# A minibinder for the RusA endonuclease of Faecalibaculum rodentium

A lone phenylalanine sits amid arginines and prolines in a loop of the target, a RusA family crossover junction endodeoxyribonuclease from Faecalibaculum rodentium. This loop and a nearby helix form most of the site for a 76-residue minibinder. Nothing here is measured: structures and binding outcomes alike are computational predictions.

Target sequence: MSQVEFSIPGDPCAKGRPRFIRATGQVMTPEKTANYEQLVKLSYLQQVERDKPLTGPLVAKIYANFAIPKSVSKKRQQRMMSRQEYPQKRPDADNLAKIVLDALNGIAYADDKEIVCLEVRKFWAEVPCVDVVLREI

Starting binder: QKEIWAQPAEFNGKEALAVLIPSDSAEDAIKAVEEEFPDYAILFYNEYPMSADGSESVFLFTLMKKEELEELEEEQ

At the start, the binder's third strand forms backbone hydrogen bonds with target R19 and I21, and binder F44 rests against that phenylalanine, F20. Binder W5, Q7, A18, L20 and L60 cover the target helix from Q38 to Q46. Each round mutates the working design, the best binder so far, and its mutations are carried forward only if they improve on it.

## The first strand beside target M28

Round 1 tests F11→E, and the predicted interaction with the target is preserved. Binder F11, in the first strand, lies against target M28 and P30. Glutamate gives up M28, keeps P30 and hydrogen-bonds to the backbone of E31, so a polar contact may offset the lost nonpolar one.

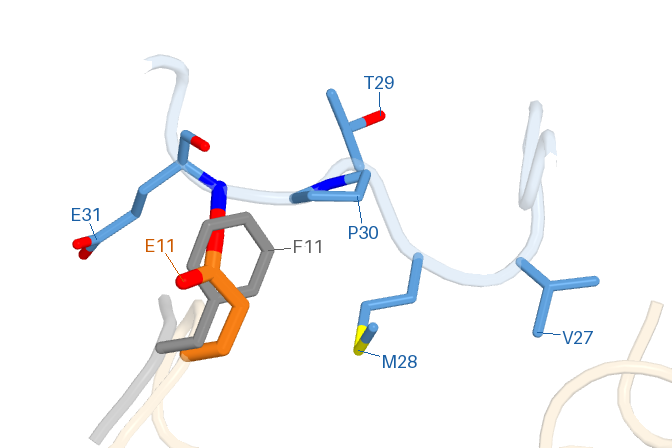
F11→E near target M28, P30 and E31, with the old side chain gray, the new one orange and target residues blue. Each close-up shows one of several predicted models, with close polar atoms joined by dashes; the text counts only contacts that most of the models share.

Round 2 tries F11→K, best thought of as neutral for predicted binding. Lysine keeps target M28 and loses P30, while binder L43 also reaches M28. With either charge tolerated, the aromatic ring appears dispensable. F11 stays for now.

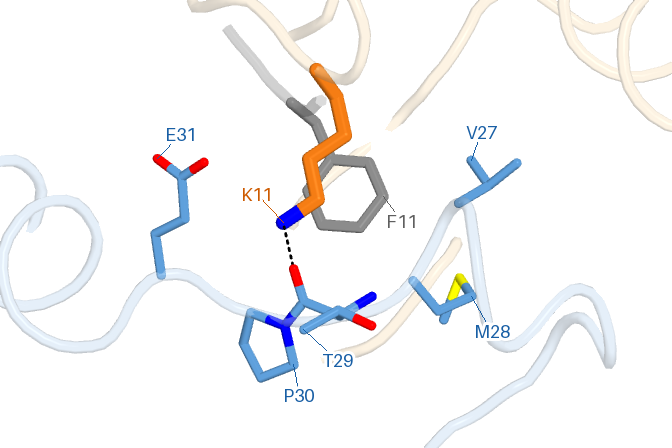
F11→K beside target M28 and P30.

## Around the edges of the sheet

Round 3 makes Y48→W, likely a poorer binder than the working design. In the third strand, Y48 contacts target P9 and L39 and hydrogen-bonds to N35. Tryptophan loses P9 and that bond, instead bonding to the A14 backbone and touching G16, N35 and L39. Binder F11 and F44 both lose target P30, suggesting that the larger ring shifts the fit.

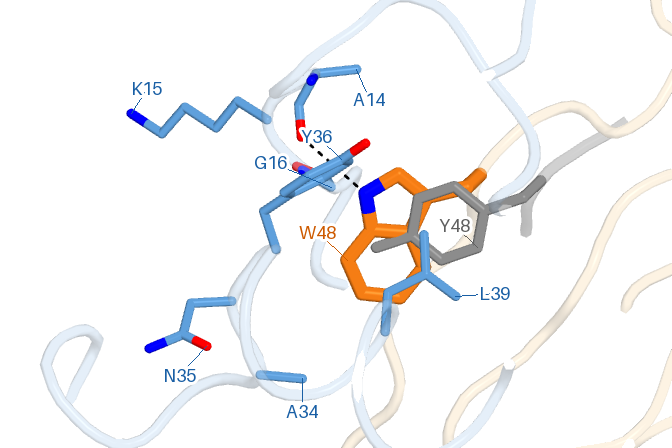
Y48→W among target A14, G16, N35 and L39.

Round 4 introduces P22→R, which leaves computed affinity about unchanged. Proline and arginine alike only graze target Q46 from the second strand, and the added charge finds no partner.

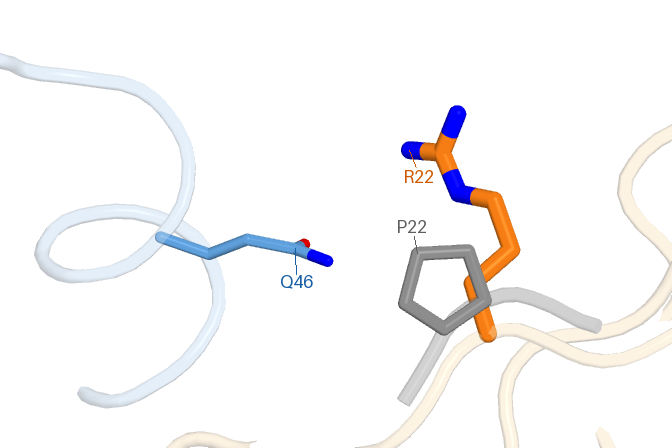
P22→R next to target Q46.

Round 5 sets S51→F against the working design, and predicted binding is weaker. This binder loop position hardly reaches target V127 with either side chain. Neighboring A52 loses target E126, and binder N46 loses its bond to the R17 backbone. The bulky ring may disturb the loop without burying itself.

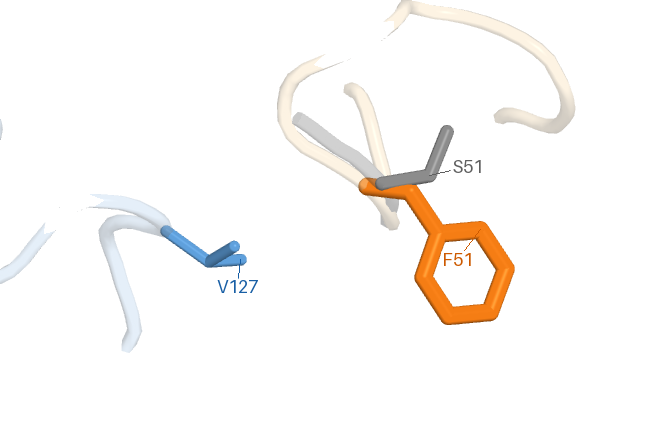
S51→F near target V127.

Round 6 combines S51→A + L60→I + L69→I, a neutral set for modelled binding. A51 has no lasting target contact. In the fourth strand, I60 adds target L42 to the leucine's Q38 and L39, while I69, in the second helix, keeps R22 but loses T24. Gains and losses may cancel, and none of these mutations is kept.

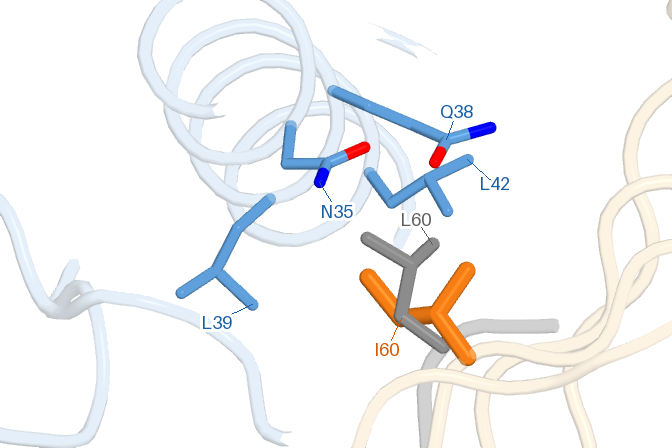
L60→I beside target Q38, L39 and L42.

## The target helix and the neighboring P9

In round 7, the Q7→I variant has a stronger predicted interaction with the target. From the first strand, glutamine touches only target L42, whereas isoleucine lies across Q38, K41 and L42. A branched hydrocarbon plausibly suits the leucine and the nonpolar stems of its polar neighbors. I7 joins the working design.

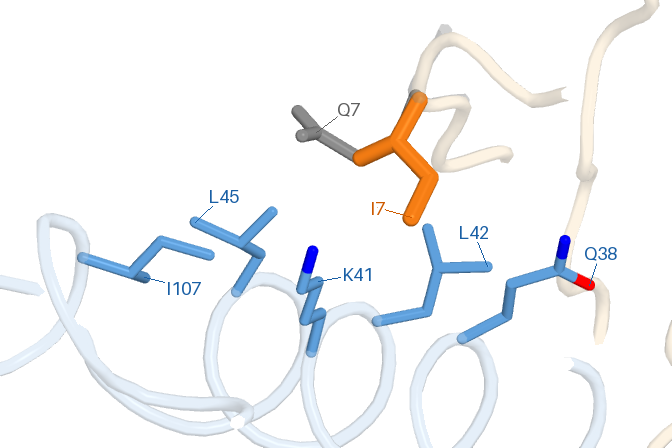
Q7→I against target Q38, K41 and L42.

Round 8 tries Y48→A, which counts as neutral for predicted binding. By now the tyrosine touches target P9 and L39 without its bond to N35, and alanine retains just P9. The ring apparently adds little net benefit here, though Y48 is retained.

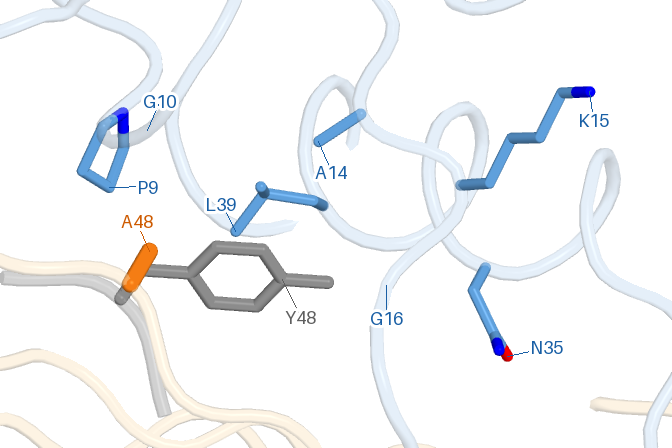
Y48→A near target P9 and L39.

Round 9 makes V58→S, likely a better binder than the working design. Valine, in the fourth strand, rests on target P9, which serine only brushes. The gains lie elsewhere: binder W5 hydrogen-bonds to the backbone of target L45, and binder P22 meets Q46. A smaller side chain may let the sheet settle against the helix. S58 is carried forward.

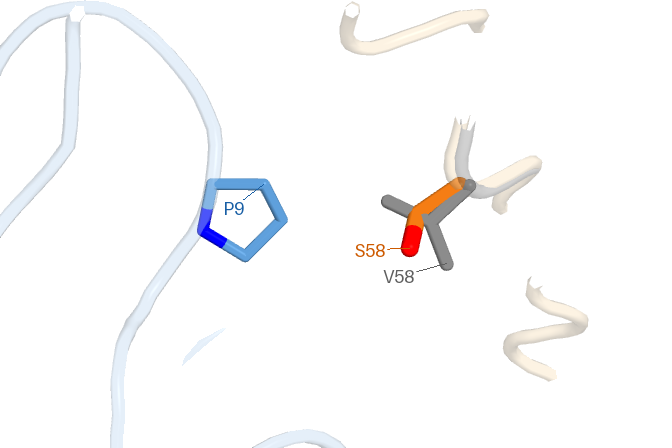
V58→S beside target P9.

Round 10 introduces L60→T and lowers computed affinity. Leucine now only skims target Q38 and L42, and threonine similarly skims L39 and L42. However, binder L20 loses L39 and its backbone bond to Q46, and the salt bridge from binder E73 to target R22 disappears. Since isoleucine was tolerated in round 6, nonpolar bulk at position 60 may support the surrounding interface.

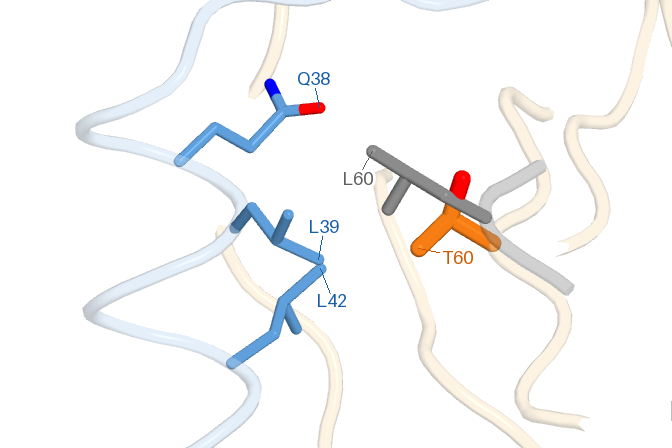
L60→T near target Q38, L39 and L42.

Round 11 compares Y48→I with the working design, and predicted binding is far weaker. Isoleucine keeps target L39 but loses P9. Farther off, binder W5 loses both its contact and its bond with L45, and I7 loses Q38. Alanine was tolerated, so the missing ring cannot be the whole explanation; the branched side chain may tilt the binder against the helix.

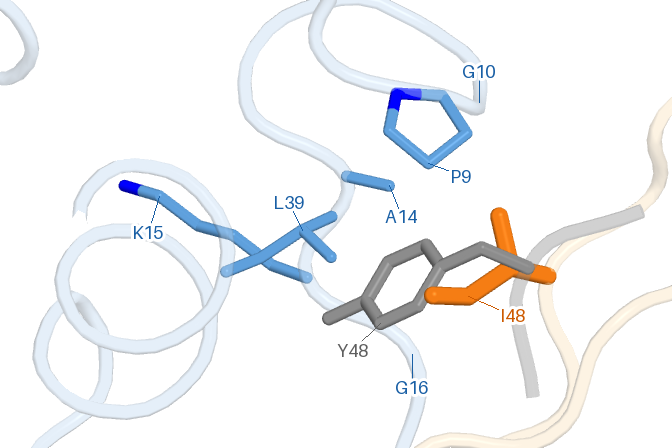
Y48→I near target P9 and L39.

Round 12 combines N12→L + L20→E + A52→W, a strongly detrimental set for modelled binding. In binder loops, L12 gains target V27, and W52 adds a contact and a backbone bond with K70. In the second strand, E20 keeps the leucine's contacts but puts a charge against target L39 and L42. Burying that carboxylate could be costly, although no mutation is tested alone.

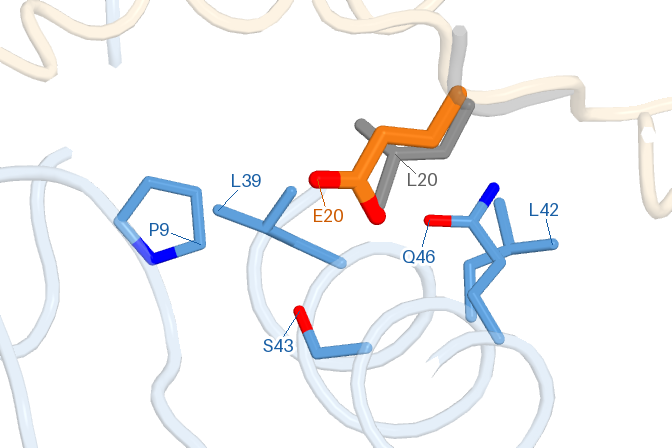
L20→E against target L39, L42 and Q46.

## The second and third strands

In round 13, the K14→R variant preserves the predicted interaction. Neither residue holds a target contact from this second-strand position, and the charge is the same. K14 remains.

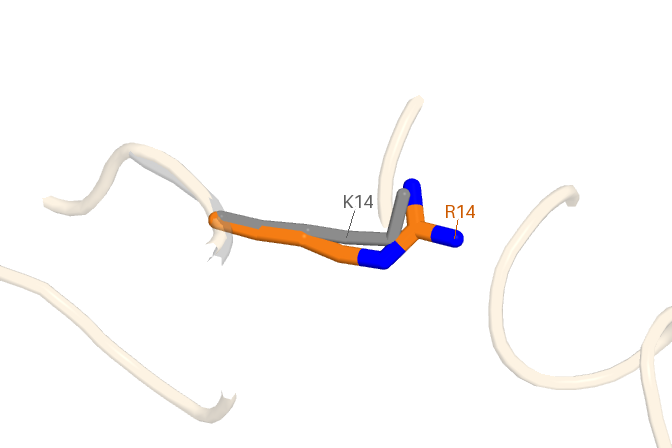
K14→R, with no target residue close enough to be drawn.

Round 14 tries E10→R + Y48→F + L72→I, a downgrade to predicted binding. R10 just brushes target Q38, and position 72 stays out of contact. F48 keeps P9 and L39 and adds G10, K15 and G16, but the salt bridge from binder E73 to target R22 is lost. The broader contact does not rescue the set, and the blame cannot be assigned to one mutation.

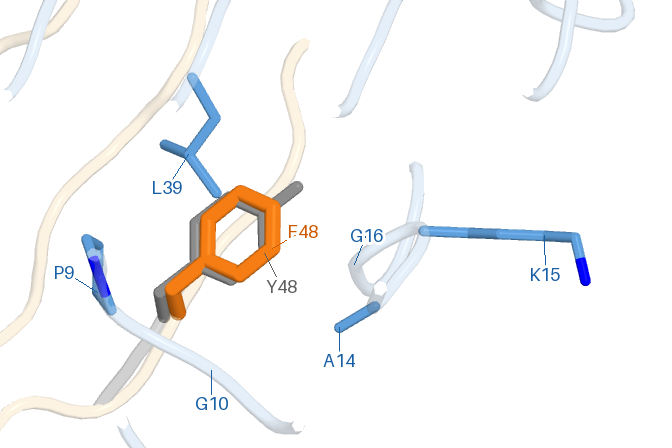
Y48→F among target P9, G10, K15, G16 and L39.

Round 15 makes V19→F, likely a poorer binder than the working design. Both side chains make only glancing contact with target L42, while binder P22 loses Q46 and F44 loses P18. The larger ring may disturb the binder's own packing, which these contacts cannot confirm.

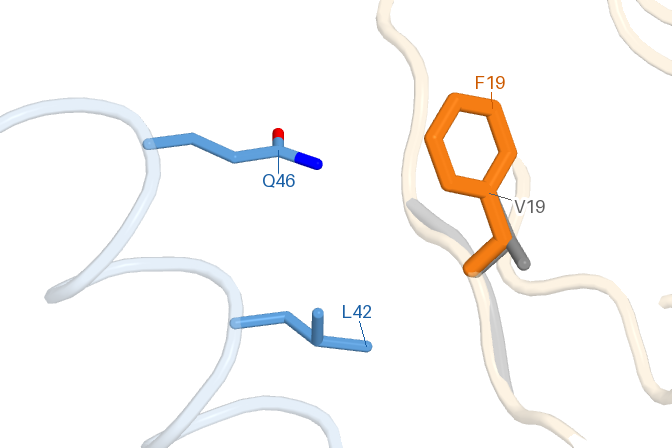
V19→F near target L42 and Q46.

Round 16 introduces N46→D, with computed affinity about unchanged. Aspartate loses target P18 but keeps G16 and the hydrogen bond to the R17 backbone. Either short polar side chain seems able to serve this spot in the third strand, and N46 stays.

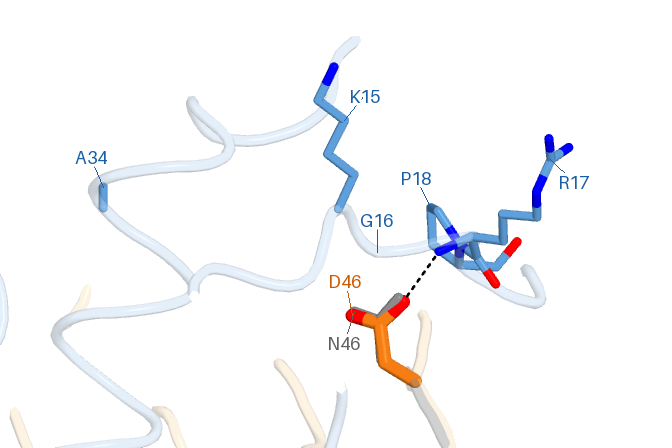
N46→D beside target G16, R17 and P18.

## The target surface from P18 to P30

Round 17 weighs K2→F + F11→V + K14→R against the working design, and predicted binding is stronger. F2 lightly touches target Q46, where lysine had no contact. V11 keeps M28, and R14 now reaches it too. Binder N12 also meets M28 and bonds to the V27 backbone. The smaller valine may let this turn close around the methionine, but the gain belongs to the set, and all three mutations are kept.

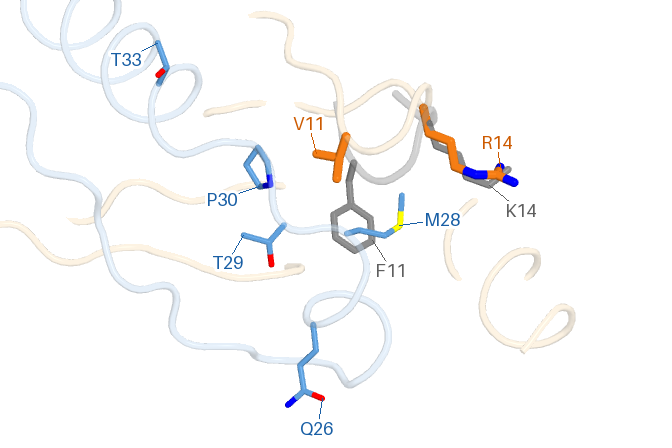
F11→V and K14→R around target M28.

Round 18 combines V19→M + P22→D + F44→Y, which is detrimental to modelled binding. M19 grazes target L42 as valine did, and D22 has a looser contact with Q46 than proline. Y44 keeps P18, F20 and T29 but loses P30. An added hydroxyl may suit this largely nonpolar patch poorly, though either accompanying mutation could be responsible.

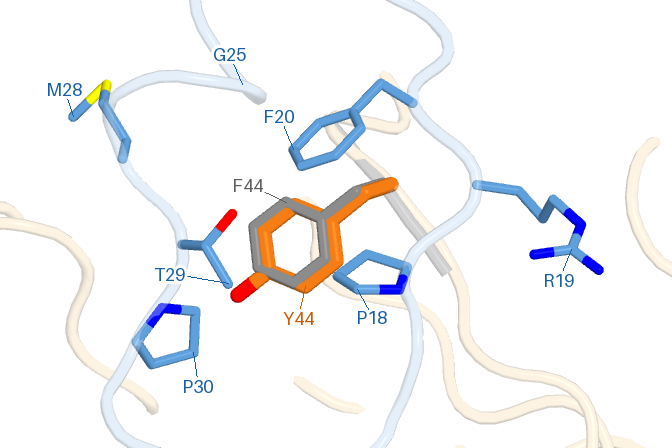
F44→Y among target P18, F20, T29 and P30.

In round 19, the R14→K variant preserves the predicted interaction. Lysine touches target M28 just as arginine does, presumably through its hydrocarbon stem. This suggests that the gain in round 17 comes from F2, V11 or both. R14 stays.

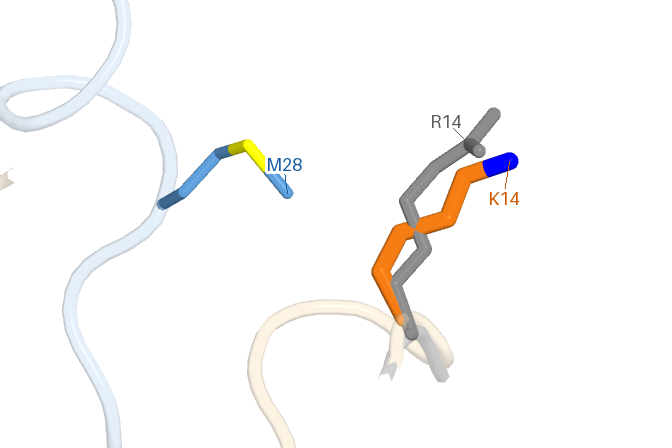
R14→K beside target M28.

## The whole interface

The best design is the one from round 17, carrying K2→F + Q7→I + F11→V + K14→R + V58→S. It is predicted to bind far better than the starting design, and its modelled interface is confident.

Final binder: QFEIWAIPAEVNGREALAVLIPSDSAEDAIKAVEEEFPDYAILFYNEYPMSADGSESSFLFTLMKKEELEELEEEQ

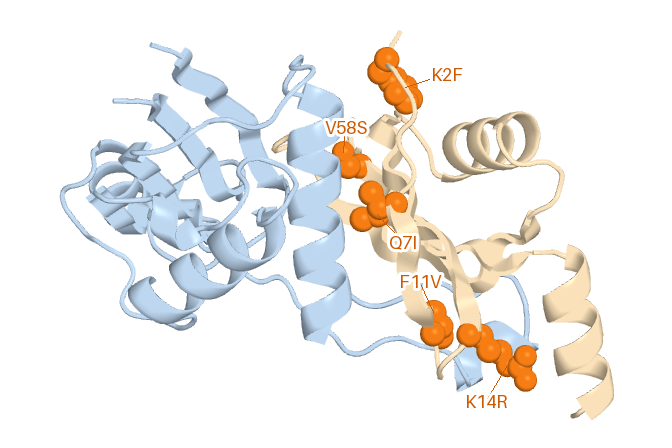
The final complex, with the target pale blue, the binder pale orange and side chains that differ from the start shown as orange spheres.

The predictions favor a binder that pairs a strand with the target's arginine-rich loop and covers the nearby helix with nonpolar side chains. Binder L43 and Y45 supply backbone bonds to target I21 and R19, F44 sits against P18, F20 and P30, and a short polar residue at 46 bonds to the R17 backbone. Binder E73 pairs with target R22, although its role is never tested directly.

On the target helix, the models favor isoleucine at binder position 7, with W5 against L45 and Q46, L20 against L39 and L42, and leucine or isoleucine at 60. Near target P9, serine does better than valine at 58. Around target M28, the favored arrangement has V11, N12 and either arginine or lysine at 14.

The predictions argue against tryptophan and especially isoleucine at binder position 48, where tyrosine or alanine serves. They also disfavor phenylalanine at 19 or 51 and threonine at 60. Glutamate at 20 and tyrosine at 44 are suspect, but only from combined mutations. Throughout, a side chain's own contacts are an incomplete guide to predicted binding, and the fit of the rest of the sheet deserves equal attention.